Client: My target is a peptidase M23 domain-containing protein: MRGQRYGALLSGLLLMAAATAARATPTPPTPADPAPPAPLPAPAIARTWPVGTRPAVVRAWEPPATTYARGHRGVDLAAPAGAPVRAVAAGRVSFAGRVAGKGVVSVELTGTGEPPLRTTYEPVRPTVTKDEEVTPGQVIGEVEPTGSHCTVTCVHWGLLRGGTYLDPLSLLPPWLLRRAPSRLLPVLGVPLP

My starting design is a 63-residue minibinder: QEEEEEEEEEEMTKRIIKILKKGKDKFKTPEDFFKYIYENKPELLPFSDETFDDIFDMVKKER

The two are predicted to dock like this:
């Protein structure tokens, strides 16, 4: 007669223990920022390097690990202060002025789609103005002696389509990449087959 | 003349700072600001990462 009352008490205790265990697990952290988009193909329409004839690439394109993480959204080309900077292809100047104490030139490239491709160059003292049409090889400015982030004087060269950064070396046809034959080395992106 | 050129030099920087200050609660990171510029002011976007970081730091120093 006295053993039948134990079951009700045990049922109540089990329910309370189960409820507390269900709340112990913390929410896992949110997933990281999205991966950067794959580089969009750019036509190899450049007729010249922006500086010199065989500039050293002192810092390569380094796509960020996520869309907004740190990386290198362009390339840095060795160039002496005062060297002419040239439009690599036909376009229209979309910006020419100073930003954060350095000169910047940007050129919207003709016939490159919607949105069009845009190139940018810094630190560069502009010798052109906004809305000026430029031809391939036309001087658009001069390398500034200060404002580069390299250990040597350099020009940061950027390429965008809309808000997406691309590797500006993609603009260079194979014959411009091979213009460094004095090193007797293959161009960037060695083809092994 | 140098004063006129310095004023012209700062004009774009001041425009970017003004946009950042108007949206200070919306632009907590450089990435938030890049998104806003892309959608509304794409002609400003082609500056280097370092240039935008420098401007963003100028605004952060105020508050």
């Amino acid at each position: 007669m006295r053993g039948q009352r134990y079951g009700a008490l045990l049922s109540g205790l089990l329910l309370m223990a189960a409820a507390t265990a269900a709340r112990a697990t913390p929410t896992p952290p949110t997933p990281a920022d999205p991966a950067p988009p794959a580089p969009l193909p750019a036509p190899a329409i450049a007729r010249t390097w922006p500086v010199g004839t065989r500039p050293a690439v002192v810092r390569a394109w380094e796509p960020p690990a996520t869309t907004y993480a740190r990386g290198h959204r362009g390339v840095d080309l060795a160039a002496p202060a005062g060297a002419p900077v040239r439009a690599v292809a036909a376009g229209r100047v979309s910006f020419a002025g100073r930003v954060a104490g350095k000169g910047v030139v940007s050129v919207e490239l003709t016939g490159t789609g919607e949105p069009p491709l845009r190139t940018t160059y810094e630190p560069v003292r502009p010798t052109v103005t906004k809305d000026e049409e430029v031809t391939p090889g036309q001087v658009i400015g001069e390398v500034e002696p200060t404002g580069s982030h390299c250990t040597v004087t350099c020009v940061h060269w950027g390429l965008l389509r809309g808000g997406t950064y691309l590797d500006p070396l993609s603009l260079l046809p194979p014959w411009l990449l091979r213009r460094a034959p004095s090193r007797l080395l293959p161009v960037l992106g060695v083809p092994l087959p | 003349q140098e004063e006129e050129e310095e004023e012209e030099e700062e004009e774009m920087t001041k425009r970017i700072i003004k946009i950042l200050k108007k949206g200070k609660d919306k632009f907590k990171t450089p990435e938030d600001f890049f998104k806003y510029i892309y959608e509304n002011k794409p002609e400003l976007l082609p500056f280097s990462d370092e240039t935008f970081d420098d401007i963003f730091d100028m605004v952060k120093k105020e508050r």

How does it sit?

Consultant: Binder loop residues 45 to 48 hydrogen-bond to target Thr120, Glu122 and Tyr165, with Phe47 against target Phe95, Val99 and Val104. In the following helix, Asp49 and Asp53 pair with target Arg73 and Arg70. Binder Glu31 and Lys35 rest on target Tyr68, while Glu9 pairs with target Arg98. All structures and binding effects here are computed estimates, not measurements.

Client: I'm considering ordering Glu43Ala. Does it bind better or worse than the template, our best design so far?

Consultant: Neither; predicted binding is about the same, so the template stays. Both side chains only graze target Arg118 from a loop, suggesting the charge contributes little.

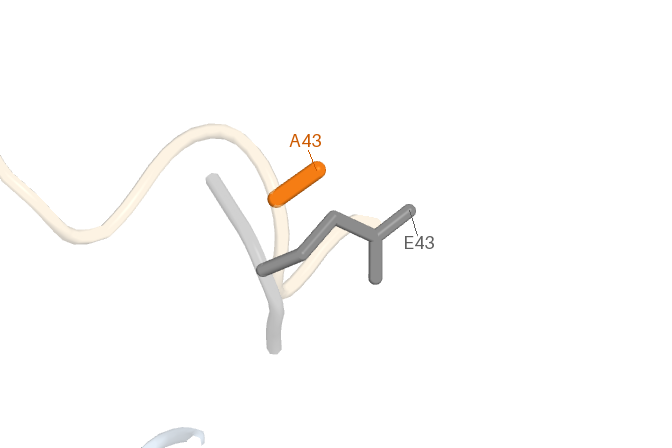
Glu43Ala, with no target residue near enough to draw; close-ups show old side chains gray, new ones orange and target residues blue. Only one of the repeated predictions is pictured each time, with dashes for its possible hydrogen bonds; the text follows the consensus of the predictions, so the two can differ.

Client: Which way does Glu31Asp shift affinity?

Consultant: Neither way, by prediction. The shorter acid on this helix trades contact with target Tyr68 for neighbouring Ala69, apparently an even exchange. We keep Glu31.

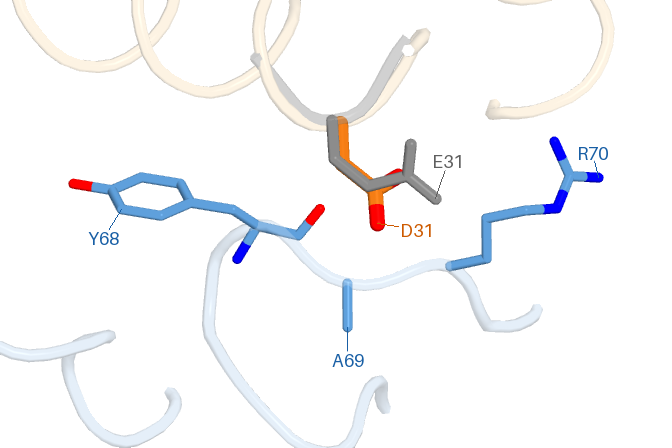
Glu31Asp beside target Tyr68, Ala69 and Arg70.

Client: How do you rate Thr51Tyr?

Consultant: Most likely harmful. Thr51 touches target Val99 and hydrogen-bonds to Lys102 and Glu122, whereas the mutant has no reliable modelled placement. Tyrosine also carries a hydroxyl, but its ring is probably too bulky here.

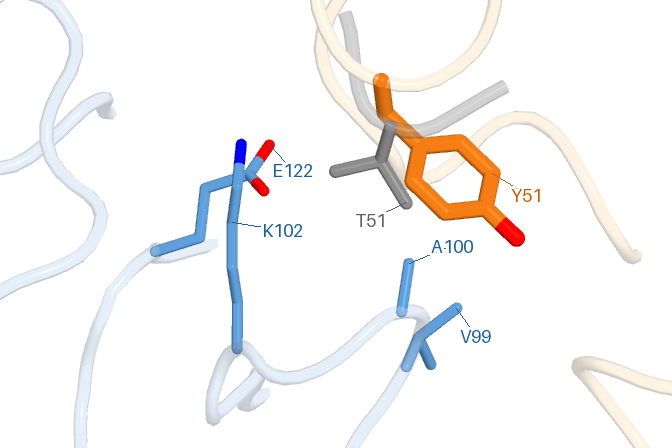
Thr51Tyr with target Val99, Ala100, Lys102 and Glu122.

Client: How does Glu31Gly alter recognition of the target?

Consultant: Predicted recognition is unchanged. Removing the side chain leaves only a glancing contact with target Tyr68, so the glutamate's packing seems dispensable. The template stands.

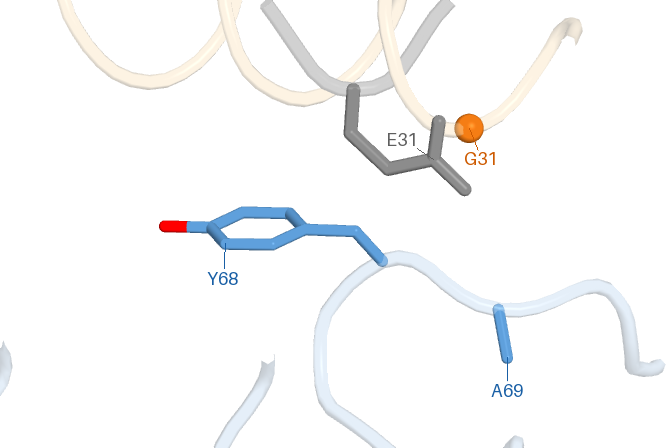
Glu31Gly near target Tyr68 and Ala69.

Client: Does Glu31Asn make a weaker binder?

Consultant: No, predicted binding holds level. The neutral amide leaves target Tyr68 and finds no lasting partner, again suggesting that little depends on this side chain. It isn't adopted.

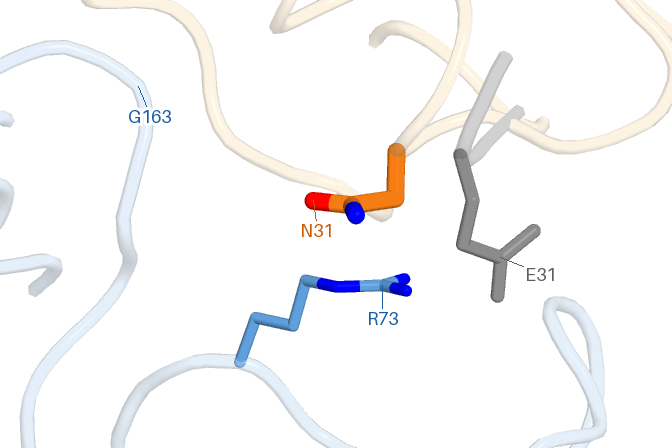
Glu31Asn with target Arg73 and Gly163.

Client: Would a mutant combining Glu9Ser, Glu31Asp, Lys35Leu and Glu43Gln bind better or worse?

Consultant: Worse, by prediction, with no dependable docking. The mutations remove the acid that pairs with target Arg98, alter two residues lying on Tyr68, and neutralise one near Arg118. Glu31Asp alone is tolerated, but I can't apportion the blame.

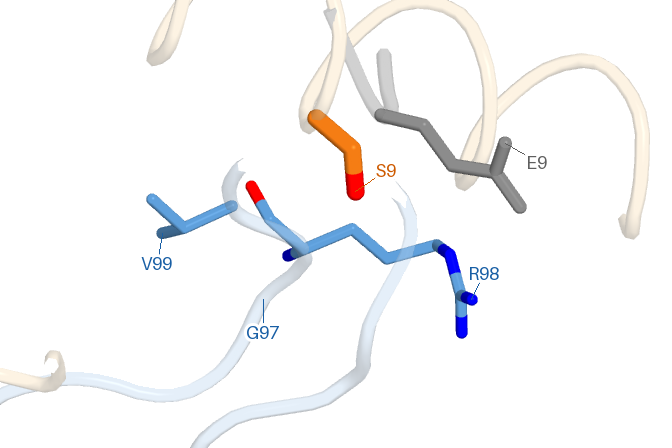
Glu9Ser, overlaid on the template's pose, with target Gly97, Arg98 and Val99.

Client: Which direction does affinity take with Glu31Val?

Consultant: It likely stays put, and so does the template. Valine keeps the contact with target Tyr68, and binder Phe34 joins in, but the extra hydrophobic contact brings no evident benefit.

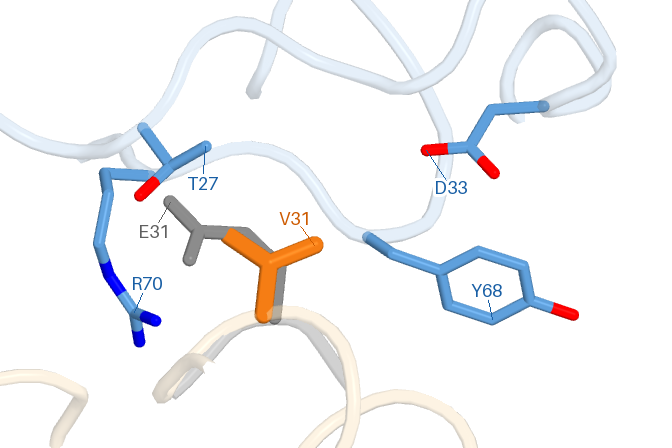
Glu31Val with target Thr27, Asp33, Tyr68 and Arg70.

Client: What's your rating of Glu43Tyr, Asp49Tyr, Glu50Tyr and Thr51Gly together?

Consultant: Probably harmful; the mutant finds no convincing modelled position. It gives up Asp49's salt bridge to target Arg73, Glu50's contact with His149 and Thr51's hydrogen bonds. Losing that polar cluster while adding bulky rings plausibly spoils the fit, though no single cause is isolated.

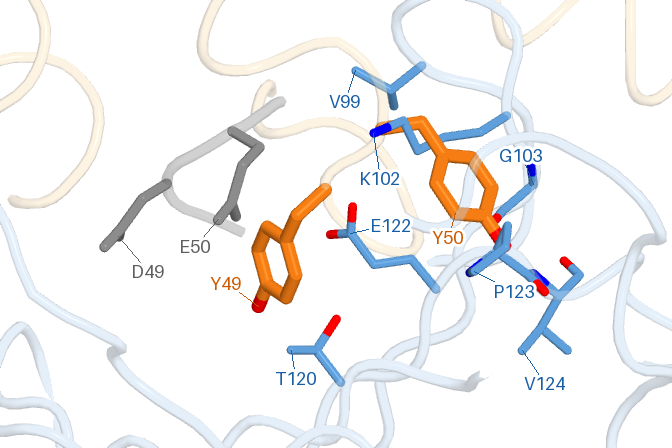
Asp49Tyr and Glu50Tyr, overlaid on the template's pose, with target residues including Val99, Lys102, Thr120 and Glu122.

Client: What does Pro30Phe do to recognition?

Consultant: Predicted recognition improves. Pro30, in a helix, has no lasting target contact, while phenylalanine reaches Ala69 and Arg70 in a target loop. Binder Glu31 and Phe34 also gain contacts with that loop. The ring probably covers surface that proline cannot reach. This becomes the template.

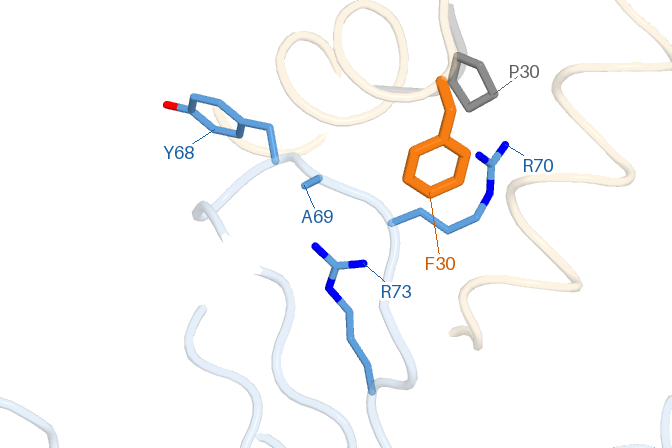
Pro30Phe with target Tyr68, Ala69, Arg70 and Arg73.

Client: Does Pro46Ile weaken binding?

Consultant: No, it is predicted to strengthen it, and we carry it forward. In the current template, Pro46 only skims the target's strands. Isoleucine lies against target Phe95, and its backbone hydrogen-bonds to Thr120 and Tyr165; binder Leu45 gains a backbone bond to Arg118. Replacing proline supplies a backbone NH, which may help alongside the hydrophobic packing.

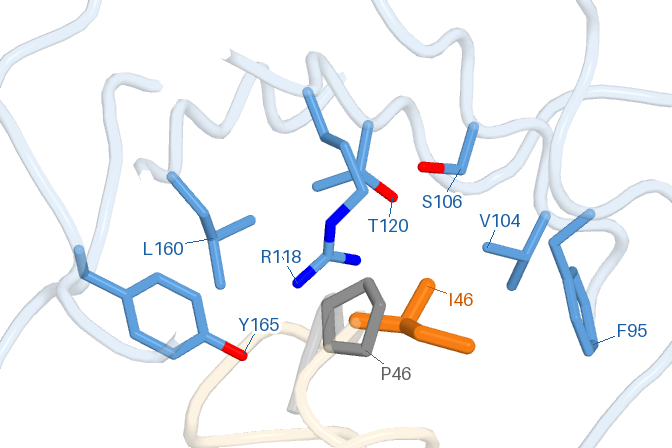
Pro46Ile among target residues including Phe95, Arg118, Thr120 and Tyr165.

Client: Suppose I order Glu10Ser, Met12Glu, Glu31Ala and Phe34Met together. Better or worse?

Consultant: Better; predicted binding improves, and all four enter the template. Glu10 has no stable partner, whereas Ser10 touches target Arg98 and hydrogen-bonds to its backbone, as binder Glu9 loses its salt bridge there. Glu12 keeps the contact with target Phe95. Ala31 and Met34 stay on target Tyr68 but leave Ala69 and Arg73, respectively, and binder Tyr38 gains a hydrogen bond to Arg73. The new bonds may help, but the credit belongs to the group.

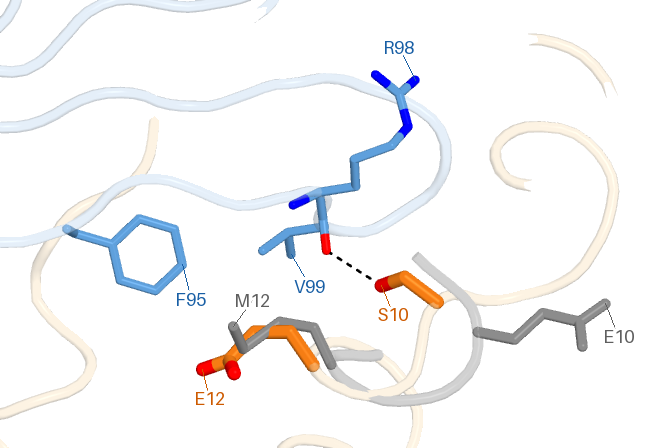
Met12Glu and Glu10Ser with target Phe95, Arg98 and Val99.

Client: Does Asp49Glu move affinity up or down?

Consultant: Neither, most likely. The longer acid keeps the salt bridge to target Arg73 and the bonds to the Gly71 and Arg73 backbone. It adds contact with target His72, while binder Phe30 loses Ala69. Either acid seems to fit, and Asp49 stays.

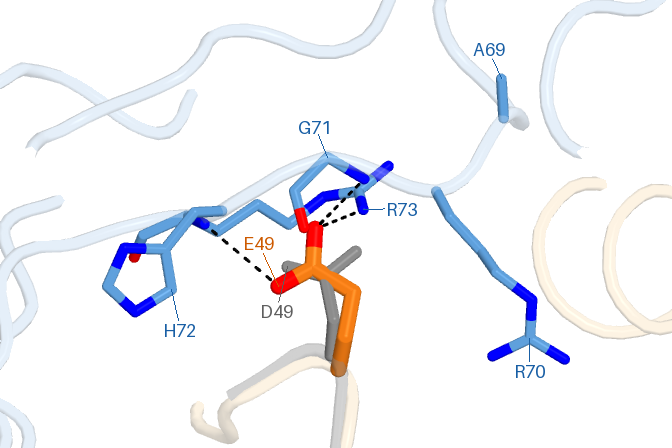
Asp49Glu along the target loop from Ala69 to Arg73.

Client: How would you judge Phe47Val?

Consultant: Harmful, most likely. Valine keeps the backbone bond to target Tyr165 and the contact with Val99, but no longer reaches Val104. Binder Thr13 also loses its bond to target Ala100. The smaller side chain probably underfills this hydrophobic patch.

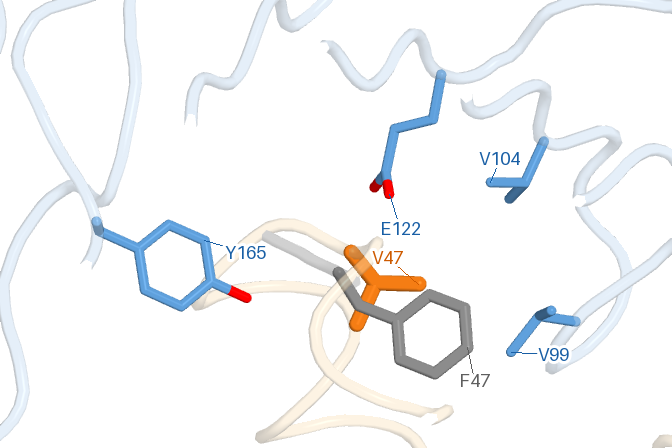
Phe47Val with target Val99, Val104, Glu122 and Tyr165.

Client: How does Glu9Asp affect recognition?

Consultant: No change is predicted, so we keep Glu9. In this template it merely brushes target Ala100 and Gly101, and aspartate makes no persistent contact. There seems little to lose.

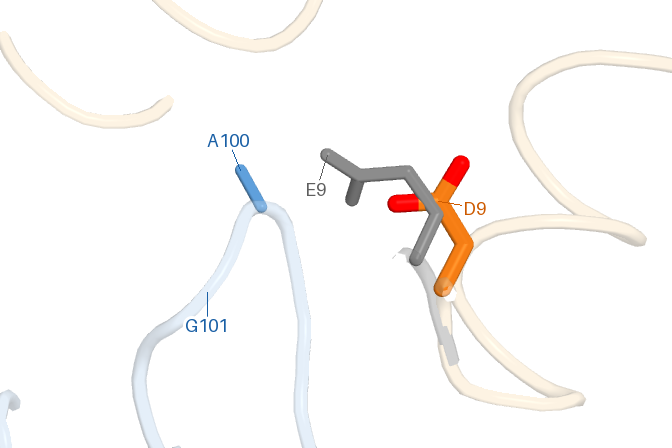
Glu9Asp near target Ala100 and Gly101.

Client: Is the binder weaker with Glu9Arg, Glu12Arg, Phe30Lys and Phe52Val?

Consultant: Yes, it is predicted to be weaker. Arg9 reaches target Ala96, Gly97, Pro126 and Val128, while Arg12 leaves Phe95 for Lys130. Lys30 loses the ring's contacts with target Ala69 and Arg70, and Val52 loses a faint one with Tyr165. Binder Ser10 and Thr13 lose their bonds to target Arg98 and Ala100. The new contacts apparently don't repay these losses, though no mutation can be singled out.

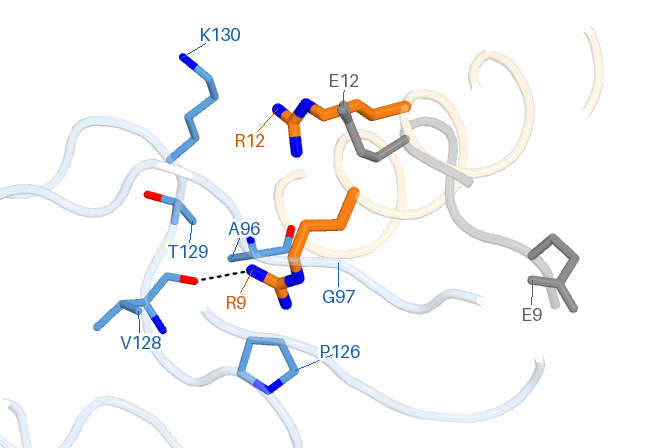
Glu9Arg and Glu12Arg with target Ala96, Gly97, Pro126, Val128, Thr129 and Lys130.

Client: If I order Leu45Tyr, should I expect better or worse binding?

Consultant: Worse; predicted binding drops. Tyrosine still lies on target Gly163 and Tyr165, but the backbone bond to Arg118 disappears, as does binder Glu12's contact with target Phe95. The larger ring may push the loop out of position.

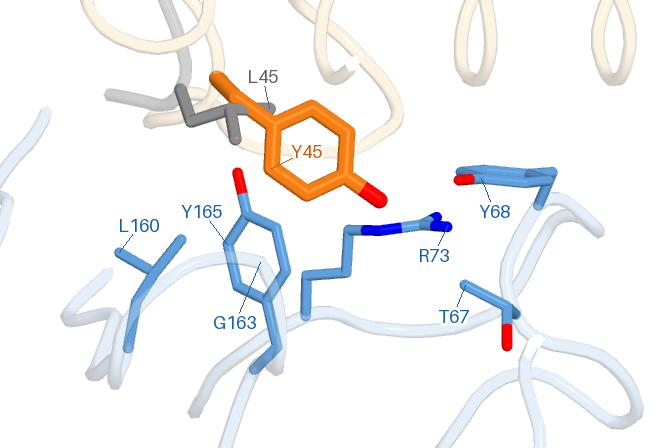
Leu45Tyr with target residues including Leu160, Gly163 and Tyr165.

Client: Where does affinity go with Asp49Glu, Glu50Asp, Phe52Leu and Glu62Asn?

Consultant: It likely stays level, leaving the template in place. Glu49 retains the salt bridge to target Arg73. Asp50 still touches target His149 but loses Glu50's bridge to Arg59. Position 52 still just grazes target Tyr165, and 62 remains unengaged. These mostly conservative changes seem to preserve enough of the interface.

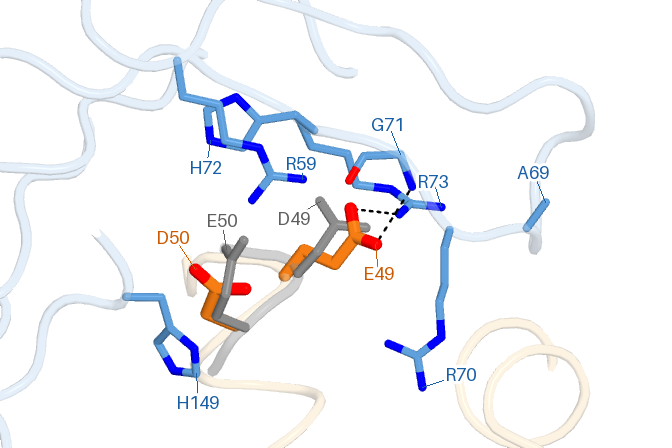
Asp49Glu and Glu50Asp with target residues including Arg59, Gly71, Arg73 and His149.

Client: How does Glu8Gly rate?

Consultant: Neutral, most likely, and it isn't adopted. Neither residue holds a target contact from this loop position, which probably explains the indifference.

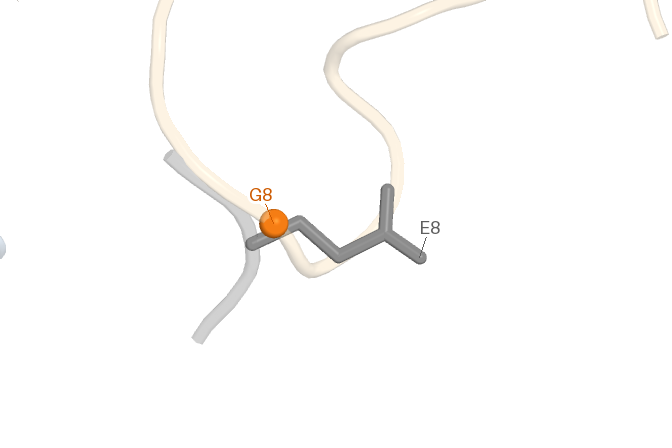
Glu8Gly, with no target residue near enough to draw.

Client: Which design comes out best?

Consultant: The one carrying Glu10Ser, Met12Glu, Pro30Phe, Glu31Ala, Phe34Met and Pro46Ile. It is predicted to bind far better than the start, with a confidently modelled interface.

Its sequence is: QEEEEEEEESEETKRIIKILKKGKDKFKTFADFMKYIYENKPELLIFSDETFDDIFDMVKKER

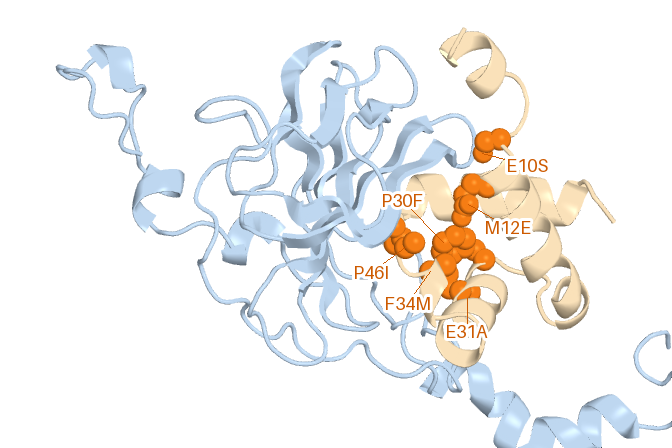
The final complex, target pale blue and binder pale orange, with side chains that differ from the start as orange spheres.

Client: So what does this target want from a binder?

Consultant: The predictions favor a loop that hydrogen-bonds through its backbone to target Arg118, Thr120, Glu122 and Tyr165. Within it, they prefer leucine to tyrosine at binder position 45, isoleucine to proline at 46, and phenylalanine to valine at 47, where the ring spans target Val99 and Val104.

Next to that, they favor small hydroxyl residues, Ser48 and Thr51, bonding to target Glu122, and an acid of either length at 49 facing target Arg73. Binder Glu50, Asp53 and Asp54 add modelled salt bridges to target Arg59, Arg70 and Lys102. On the flanks, the best design sets Phe30 against target Ala69 and Arg70, Met34 and Tyr38 against Tyr68, and Ser10 and Thr13 against the backbone around Arg98.

Positions 8, 31 and 43 tolerate the single changes tried. The predictions argue against a bulky ring at 45 or 51, shrinking Phe47, and replacing the polar cluster at 49 to 51 wholesale.